Side-chain preferences of a nanobody against a DUF4878 domain-containing protein

An aspartate in a loop of the target, a DUF4878 domain-containing protein from Cytophagales, marked the modelled binding site by hydrogen bonding to the backbone of the nanobody's CDR2 turn. Around it lay strands and helices bearing a mixture of hydrophobic and polar side chains.

Target sequence: MKTLIIKTLISGLLMFSFPSFGQITPKSTAEKFFKEYQSLGVAKSIDNLYASNRWMEFSADAISGLKTQLDGLTLDFVGKFYGYELVKEKKIGENYLFLTCIGRYDRQPIRFDFEFYKPNNSWQIHSFSFDDKFGEDLK

Starting nanobody: EVQLVESGGGLVQPGGSLTLSCAASGFTGNPLFAAWYRQAPGKKRELVAFIFGGGYTAYMDSVKGRFTISRDNAKNSVYLQMNSLRAEDTAVYYCAATYEFNAPLSWGQGTLVTVSS

Computed backbone of the complex, before any changes:
Amino acid sequence: MKTLIIKTLISGLLMFSFPSFGQITPKSTAEKFFKEYQSLGVAKSIDNLYASNRWMEFSADAISGLKTQLDGLTLDFVGKFYGYELVKEKKIGENYLFLTCIGRYDRQPIRFDFEFYKPNNSWQIHSFSFDDKFGEDLK
Amino acid sequence: EVQLVESGGGLVQPGGSLTLSCAASGFTGNPLFAAWYRQAPGKKRELVAFIFGGGYTAYMDSVKGRFTISRDNAKNSVYLQMNSLRAEDTAVYYCAATYEFNAPLSWGQGTLVTVSS
């Protein structure tokens, strides 16, 4: 097989910048969350994450309570946020997906779990959680 | 549905100690998040200390080394041990916790701590 053909096909495919219908993917949603975390703060990033699923209803009290739980993710308590790393991806069939990320902070790594559901042809955030536990992933 | 009841507040001299307790009812098991907040007169409520479900604890700078947050899951309780108390620690102390993610935080009614000679 000719090396030029393989390199051209792979390079062309990877450099294809065509936005596709349904470009909103589980990974892109997680990436957007952490970019907004860094630029807008954690409270706004949570608001935007939940707004991405029209079927999820949270009272103002629930959203406020979640933001208060996130007070511990500030510079004073866990230190500076340096970014995230996707560490685990698991599908249940074709329409349910778990993503596990590590947020990197000065004093404590934080585990972020996203669950996504595809009831038809569009992914939606189904569950979001975070904690300081890694035992499940370590076996 | 979860109810939190604080206790252990009171009047104490500078340099003294108090243990605050926060008893939960309506749910059993480890909280996903538990914290102590305080509010002094005329000031906004501030986070003093927290414990995550995995046991990570952290403290505001002014109380670090003097206060210790802990929990006892068998008693459904969260504690704040306060040592070397100072006048500026005078406040109403509130327990806050959640046992289910995306649920509102449950709040206690507060317990008054007064540090005065």

Nothing was measured at the bench: all structures were computed, and each effect was judged from the predicted interface. Numbering is sequential along each chain and follows no antibody scheme. Each mutant was made from the best nanobody so far, the incumbent, and compared with it; replacements were carried forward only where stated.

G53Y put a tyrosine in CDR2, where the glycine had only grazed target D132 and K133. The mutant ranked far lower. It could not be placed reliably on the target, and the turn may have needed glycine's small size or backbone freedom.

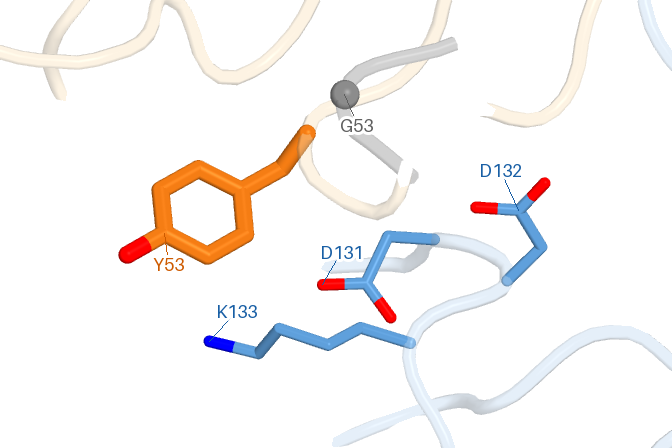
G53Y near target D131, D132 and K133, with the old side chain gray, the new one orange and target residues blue. The close-ups each come from a single predicted structure, whose polar contacts are dashed; only those that persist from model to model count as bonds in the text.

F33T in CDR1 and F101G in CDR3 together removed two rings, the first resting on target Q69 and the second on target F128 and S129. The pair was predicted to be harmless, but brought no gain and was not kept. T33 hydrogen bonded to Q69, while G101 made no lasting contact. Either neither ring was essential, or the new bond offset a loss.

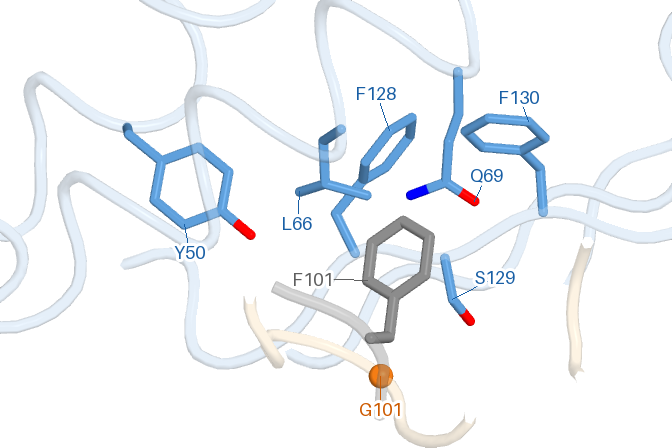
F101G with target F128, S129 and F130.

F33W and F101W enlarged those same rings, which lay against target Q69 and target F128 and S129, respectively. This mutant ranked higher and became the incumbent. W33 stayed on Q69, W101 met target L66, S129 and F130, and binder F52 gained contact with target D131. The broader indoles may have covered more surface, although this comparison could not divide the credit.

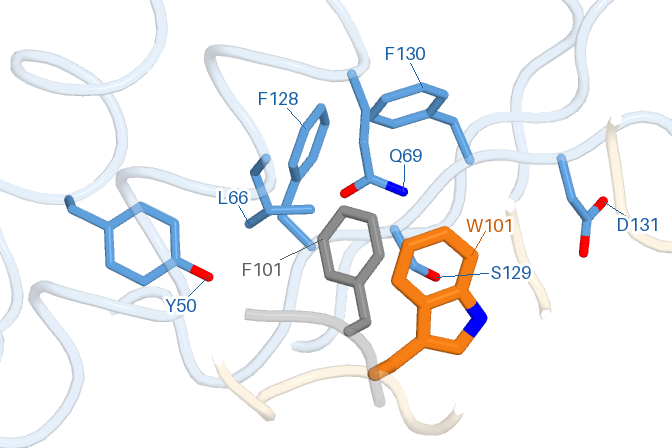
F101W with target L66, F128, S129 and F130.

G54H replaced a CDR2 glycine whose backbone hydrogen bonded to target D132. It was predicted to weaken binding greatly. No dependable arrangement emerged, perhaps because histidine distorted the turn that presented this backbone to the aspartate.

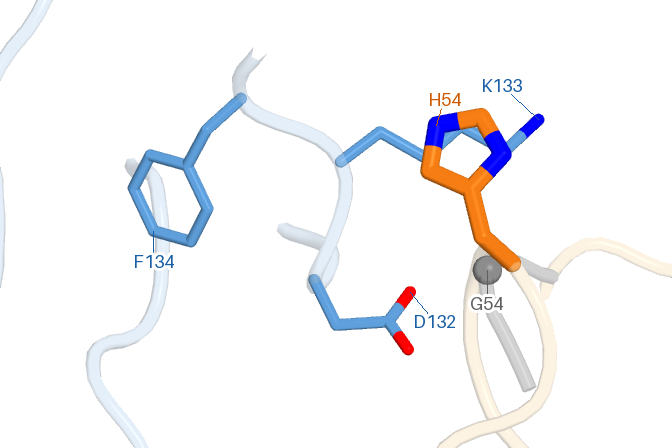
G54H laid onto the earlier design's pose, beside target D132, K133 and F134.

W33F returned the CDR1 residue lying on target Q69 to phenylalanine, leaving binder W101 in place. The mutant ranked lower, so W33 stayed. F33 still touched Q69, but binder F52 lost its contact with target D131. This isolated a benefit of tryptophan at position 33, possibly through support of the neighbouring CDR2.

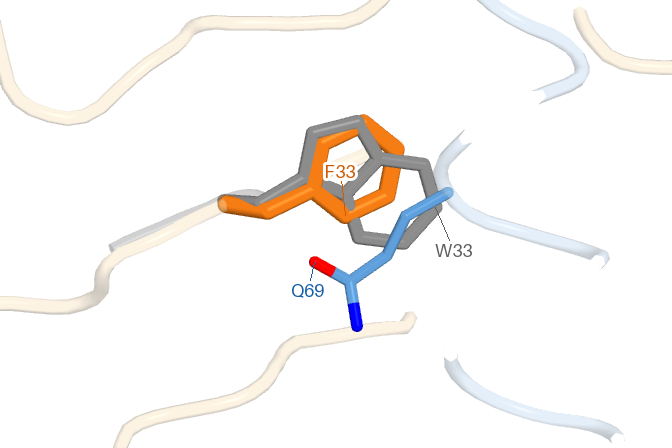
W33F with target Q69.

A103N introduced an amide into CDR3, where alanine had just brushed target A62. The replacement was predicted to be very harmful, and the nanobody's placement became uncertain. So faint an original contact did not explain the result; asparagine may have altered the loop's conformation.

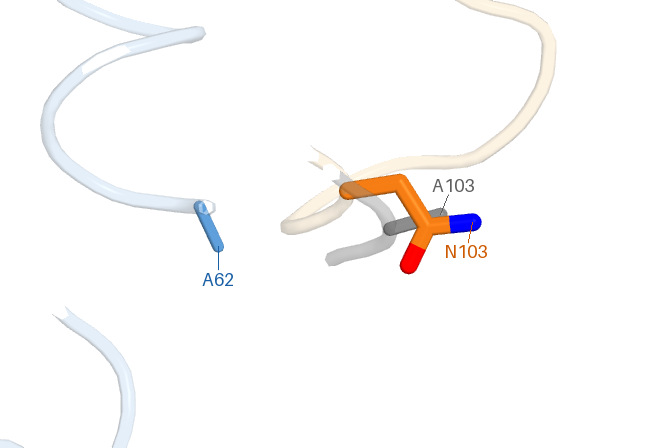
A103N with target A62.

A58Y and A103M enlarged two alanines, one in CDR2 against target F77 and one in CDR3 at the edge of target A62. Together they ranked far below the incumbent. No trustworthy complex was obtained. Crowding at F77 was a plausible cause, but the two effects could not be separated.

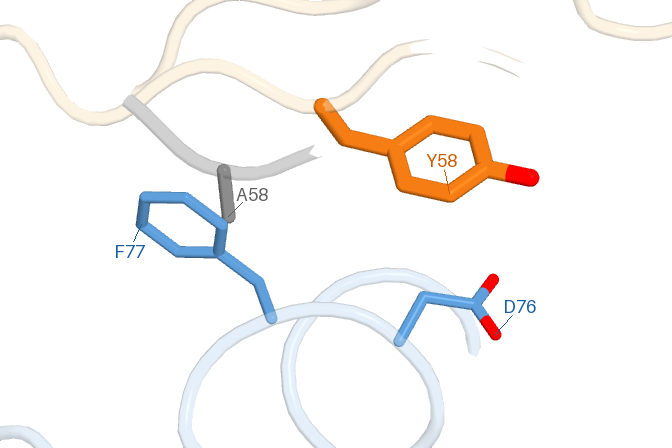
A58Y with target D76 and F77.

A58L changed only the alanine facing target F77. Predicted binding weakened sharply, and the nanobody's position was unresolved. The space beside F77 probably admitted little more than a methyl group, which could also account for the preceding mutant without implicating M103.

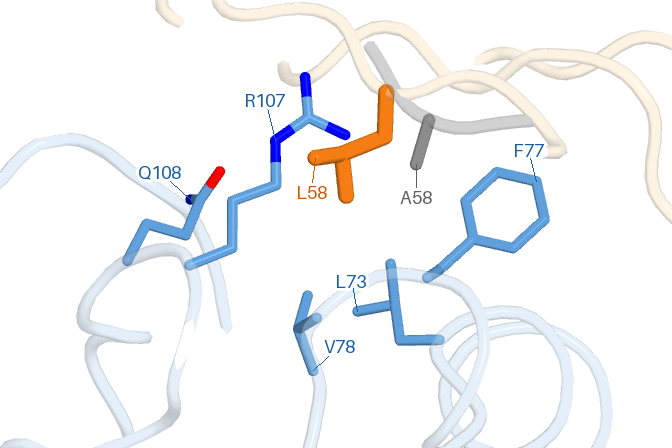
A58L with target L73, F77 and V78.

Y56N removed a CDR2 tyrosine that lay against target V78, Q108 and D132, hydrogen bonded to the backbone of target F77, and bonded through its own backbone to D132. The mutant ranked far lower and had no well-defined position on the target. Asparagine can form hydrogen bonds too, but presumably lacked the reach and flat surface needed to span these residues.

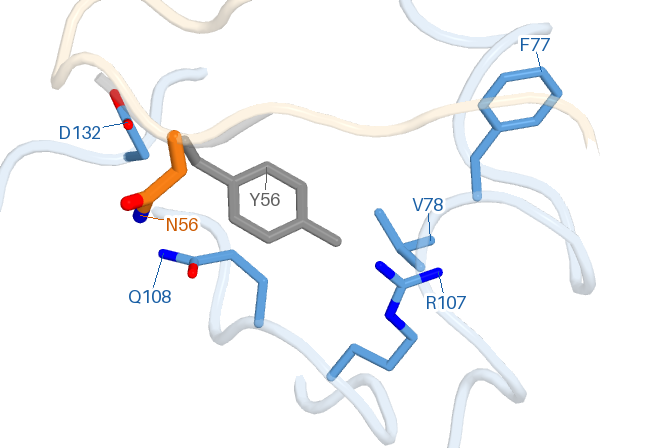
Y56N laid onto the earlier design's pose, among target F77, V78, Q108 and D132.

F50Y added a hydroxyl to the CDR2 ring that sat against target L73 and F77 in the incumbent. This was predicted to be severely harmful. The resulting complex was too uncertain to show new contacts, but burying a polar group among hydrophobic side chains, without room or a bonding partner, would be costly.

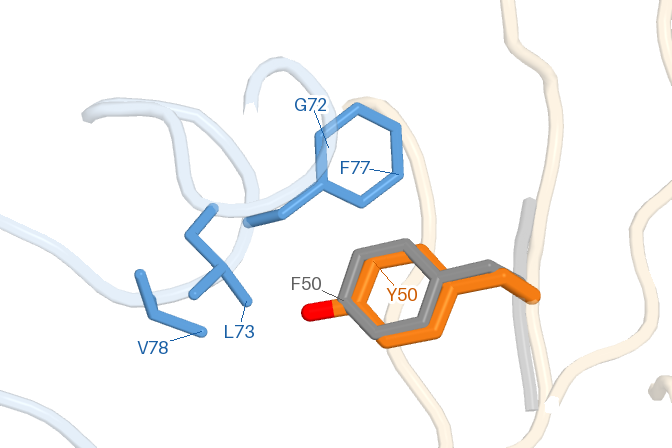
F50Y with target G72, L73, F77 and V78.

F52I substituted a branched aliphatic residue for the CDR2 ring touching target L73, I110, F130, D131 and D132. It ranked far lower, with no convincing binding mode. Hydrophobicity alone seemed insufficient: isoleucine is shorter and branches next to the backbone, and may have fitted the patch poorly.

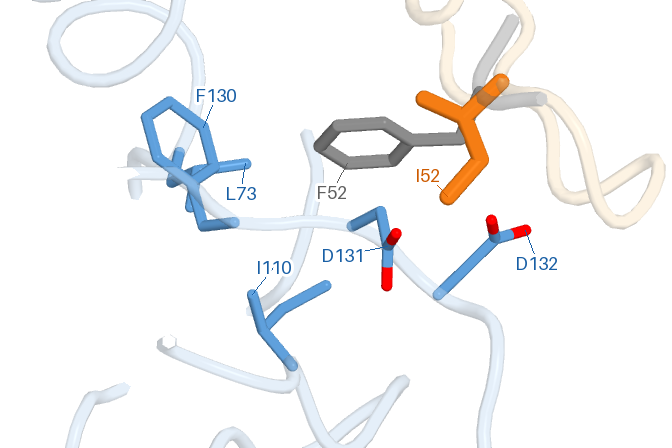
F52I laid onto the earlier design's pose, with target L73, I110, F130, D131 and D132.

F52M exchanged the same ring, with the same target neighbours, for an unbranched side chain. The replacement was predicted to strengthen binding and was carried forward. M52 retained contact with target I110, F130, D131 and D132, though not L73. Its length and flexibility probably let it settle into the patch more comfortably than a rigid ring or a short, branched chain.

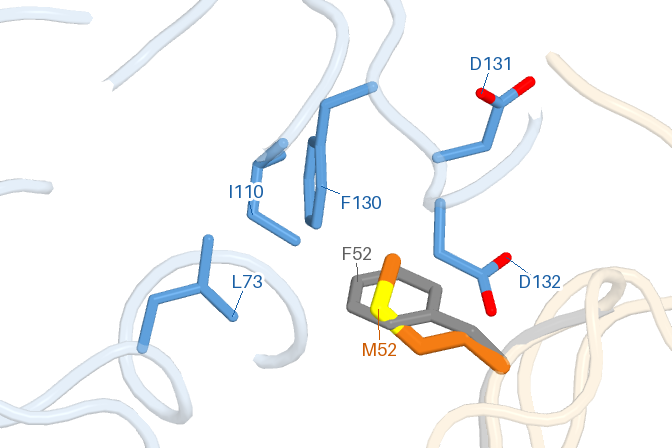
F52M with target L73, I110, F130, D131 and D132.

L105T placed a smaller, polar residue in CDR3, where leucine had leaned on target T68. The mutant ranked far below the incumbent. T105 only skimmed target G65 and T68. Elsewhere, binder W33 reached T68, binder F50 met target G72, and binder T98 hydrogen bonded to target Q69. These additions apparently could not make up for leucine's nonpolar cover of the helix.

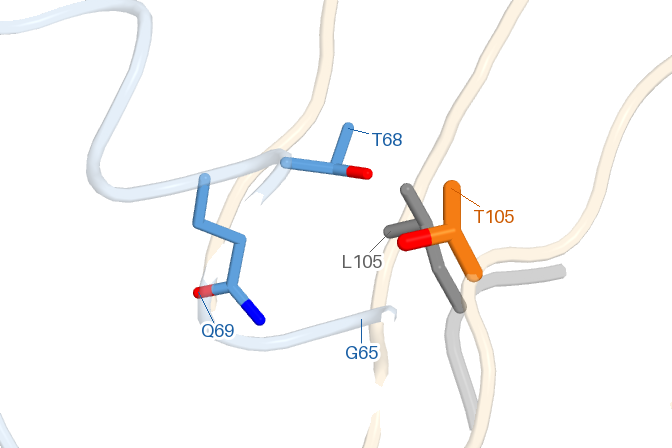
L105T with target G65, T68 and Q69.

G55E added an acidic side chain to the CDR2 turn, where the glycine's backbone had hydrogen bonded to target D132. It was predicted to weaken binding drastically, and the modelled complex was unreliable. Glutamate may have repelled the aspartate, or strained a backbone shape that suited glycine.

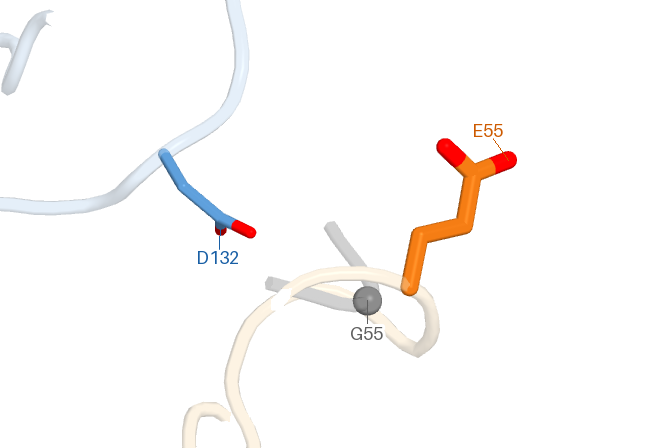
G55E laid onto the earlier design's pose, beside target D132.

A103F put a ring in place of the CDR3 alanine that lightly touched target A62. The ranking was essentially unchanged, and alanine was retained. F103 likewise only grazed A62, while binder T98 gained contact with target Q69. Size alone was therefore unlikely to explain the earlier result with asparagine; its polarity or backbone preferences were likelier causes.

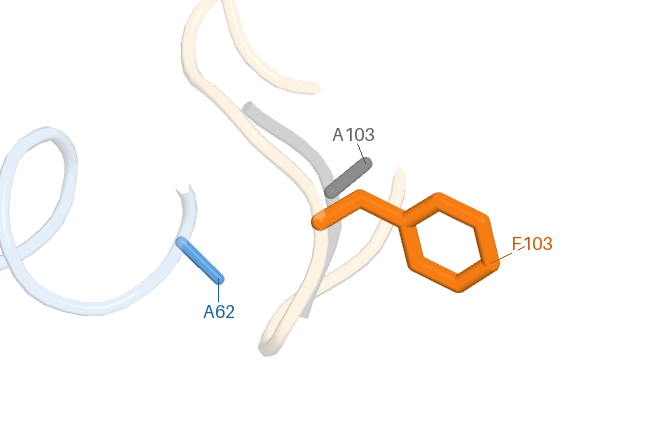
A103F with target A62.

W101K introduced a positive charge into CDR3, where the incumbent's tryptophan rested on target S129. This mutant ranked higher and was kept. K101 also lay against S129, so the contacts did not explain the gain. Lysine may have suited a partly exposed position near acidic residues such as target D131, although no salt bridge was seen.

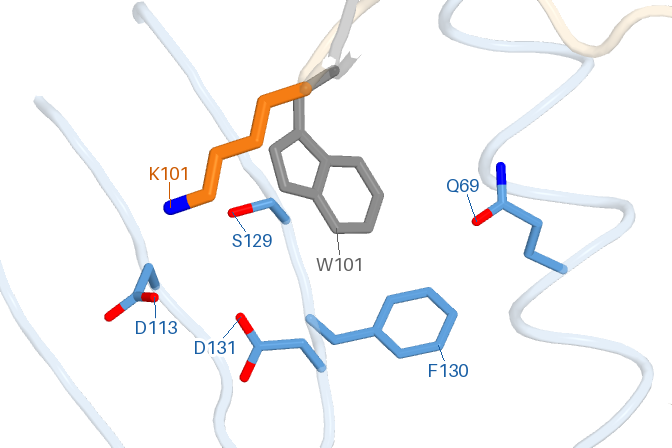
W101K with target D113, S129, F130 and D131.

The best design overall carried F33W, F52M and F101K relative to the start. It ranked far higher than the starting nanobody, and its interface was predicted with confidence.

Final nanobody: EVQLVESGGGLVQPGGSLTLSCAASGFTGNPLWAAWYRQAPGKKRELVAFIMGGGYTAYMDSVKGRFTISRDNAKNSVYLQMNSLRAEDTAVYYCAATYEKNAPLSWGQGTLVTVSS

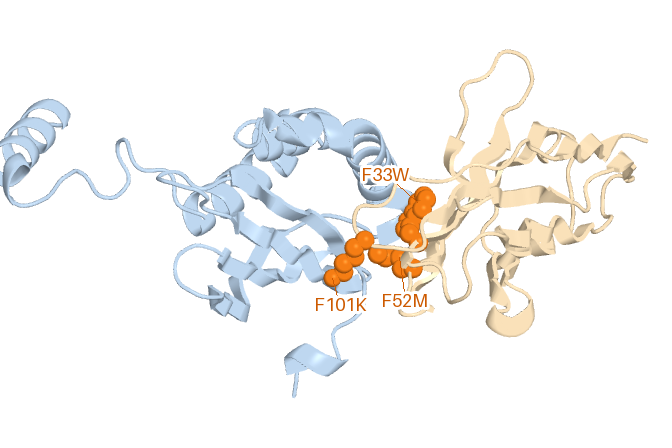
The whole final complex, with the target pale blue, the binder pale orange and side chains that differ from the start as orange spheres.

The predictions favoured an interface carried mainly by the binder's CDR2. That loop did best with glycines at 53 to 55, the last two offering their backbone to target D132, and a tyrosine at 56 reaching the backbone of target F77. Against the ring of F77, the preferred binder residues were phenylalanine at 50 and a small alanine at 58, while a long, flexible methionine at 52 suited target I110 and F130. Outside CDR2, the predictions favoured tryptophan at 33 over target Q69, leucine at 105 on target T68, and lysine at the more tolerant position 101 beside target S129.

The binder changes to avoid, on the same computed evidence, were side chains added to the glycine turn, bulk at 58, a hydroxyl on the ring at 50, a short branched residue at 52, and small polar residues at 56, 103 or 105.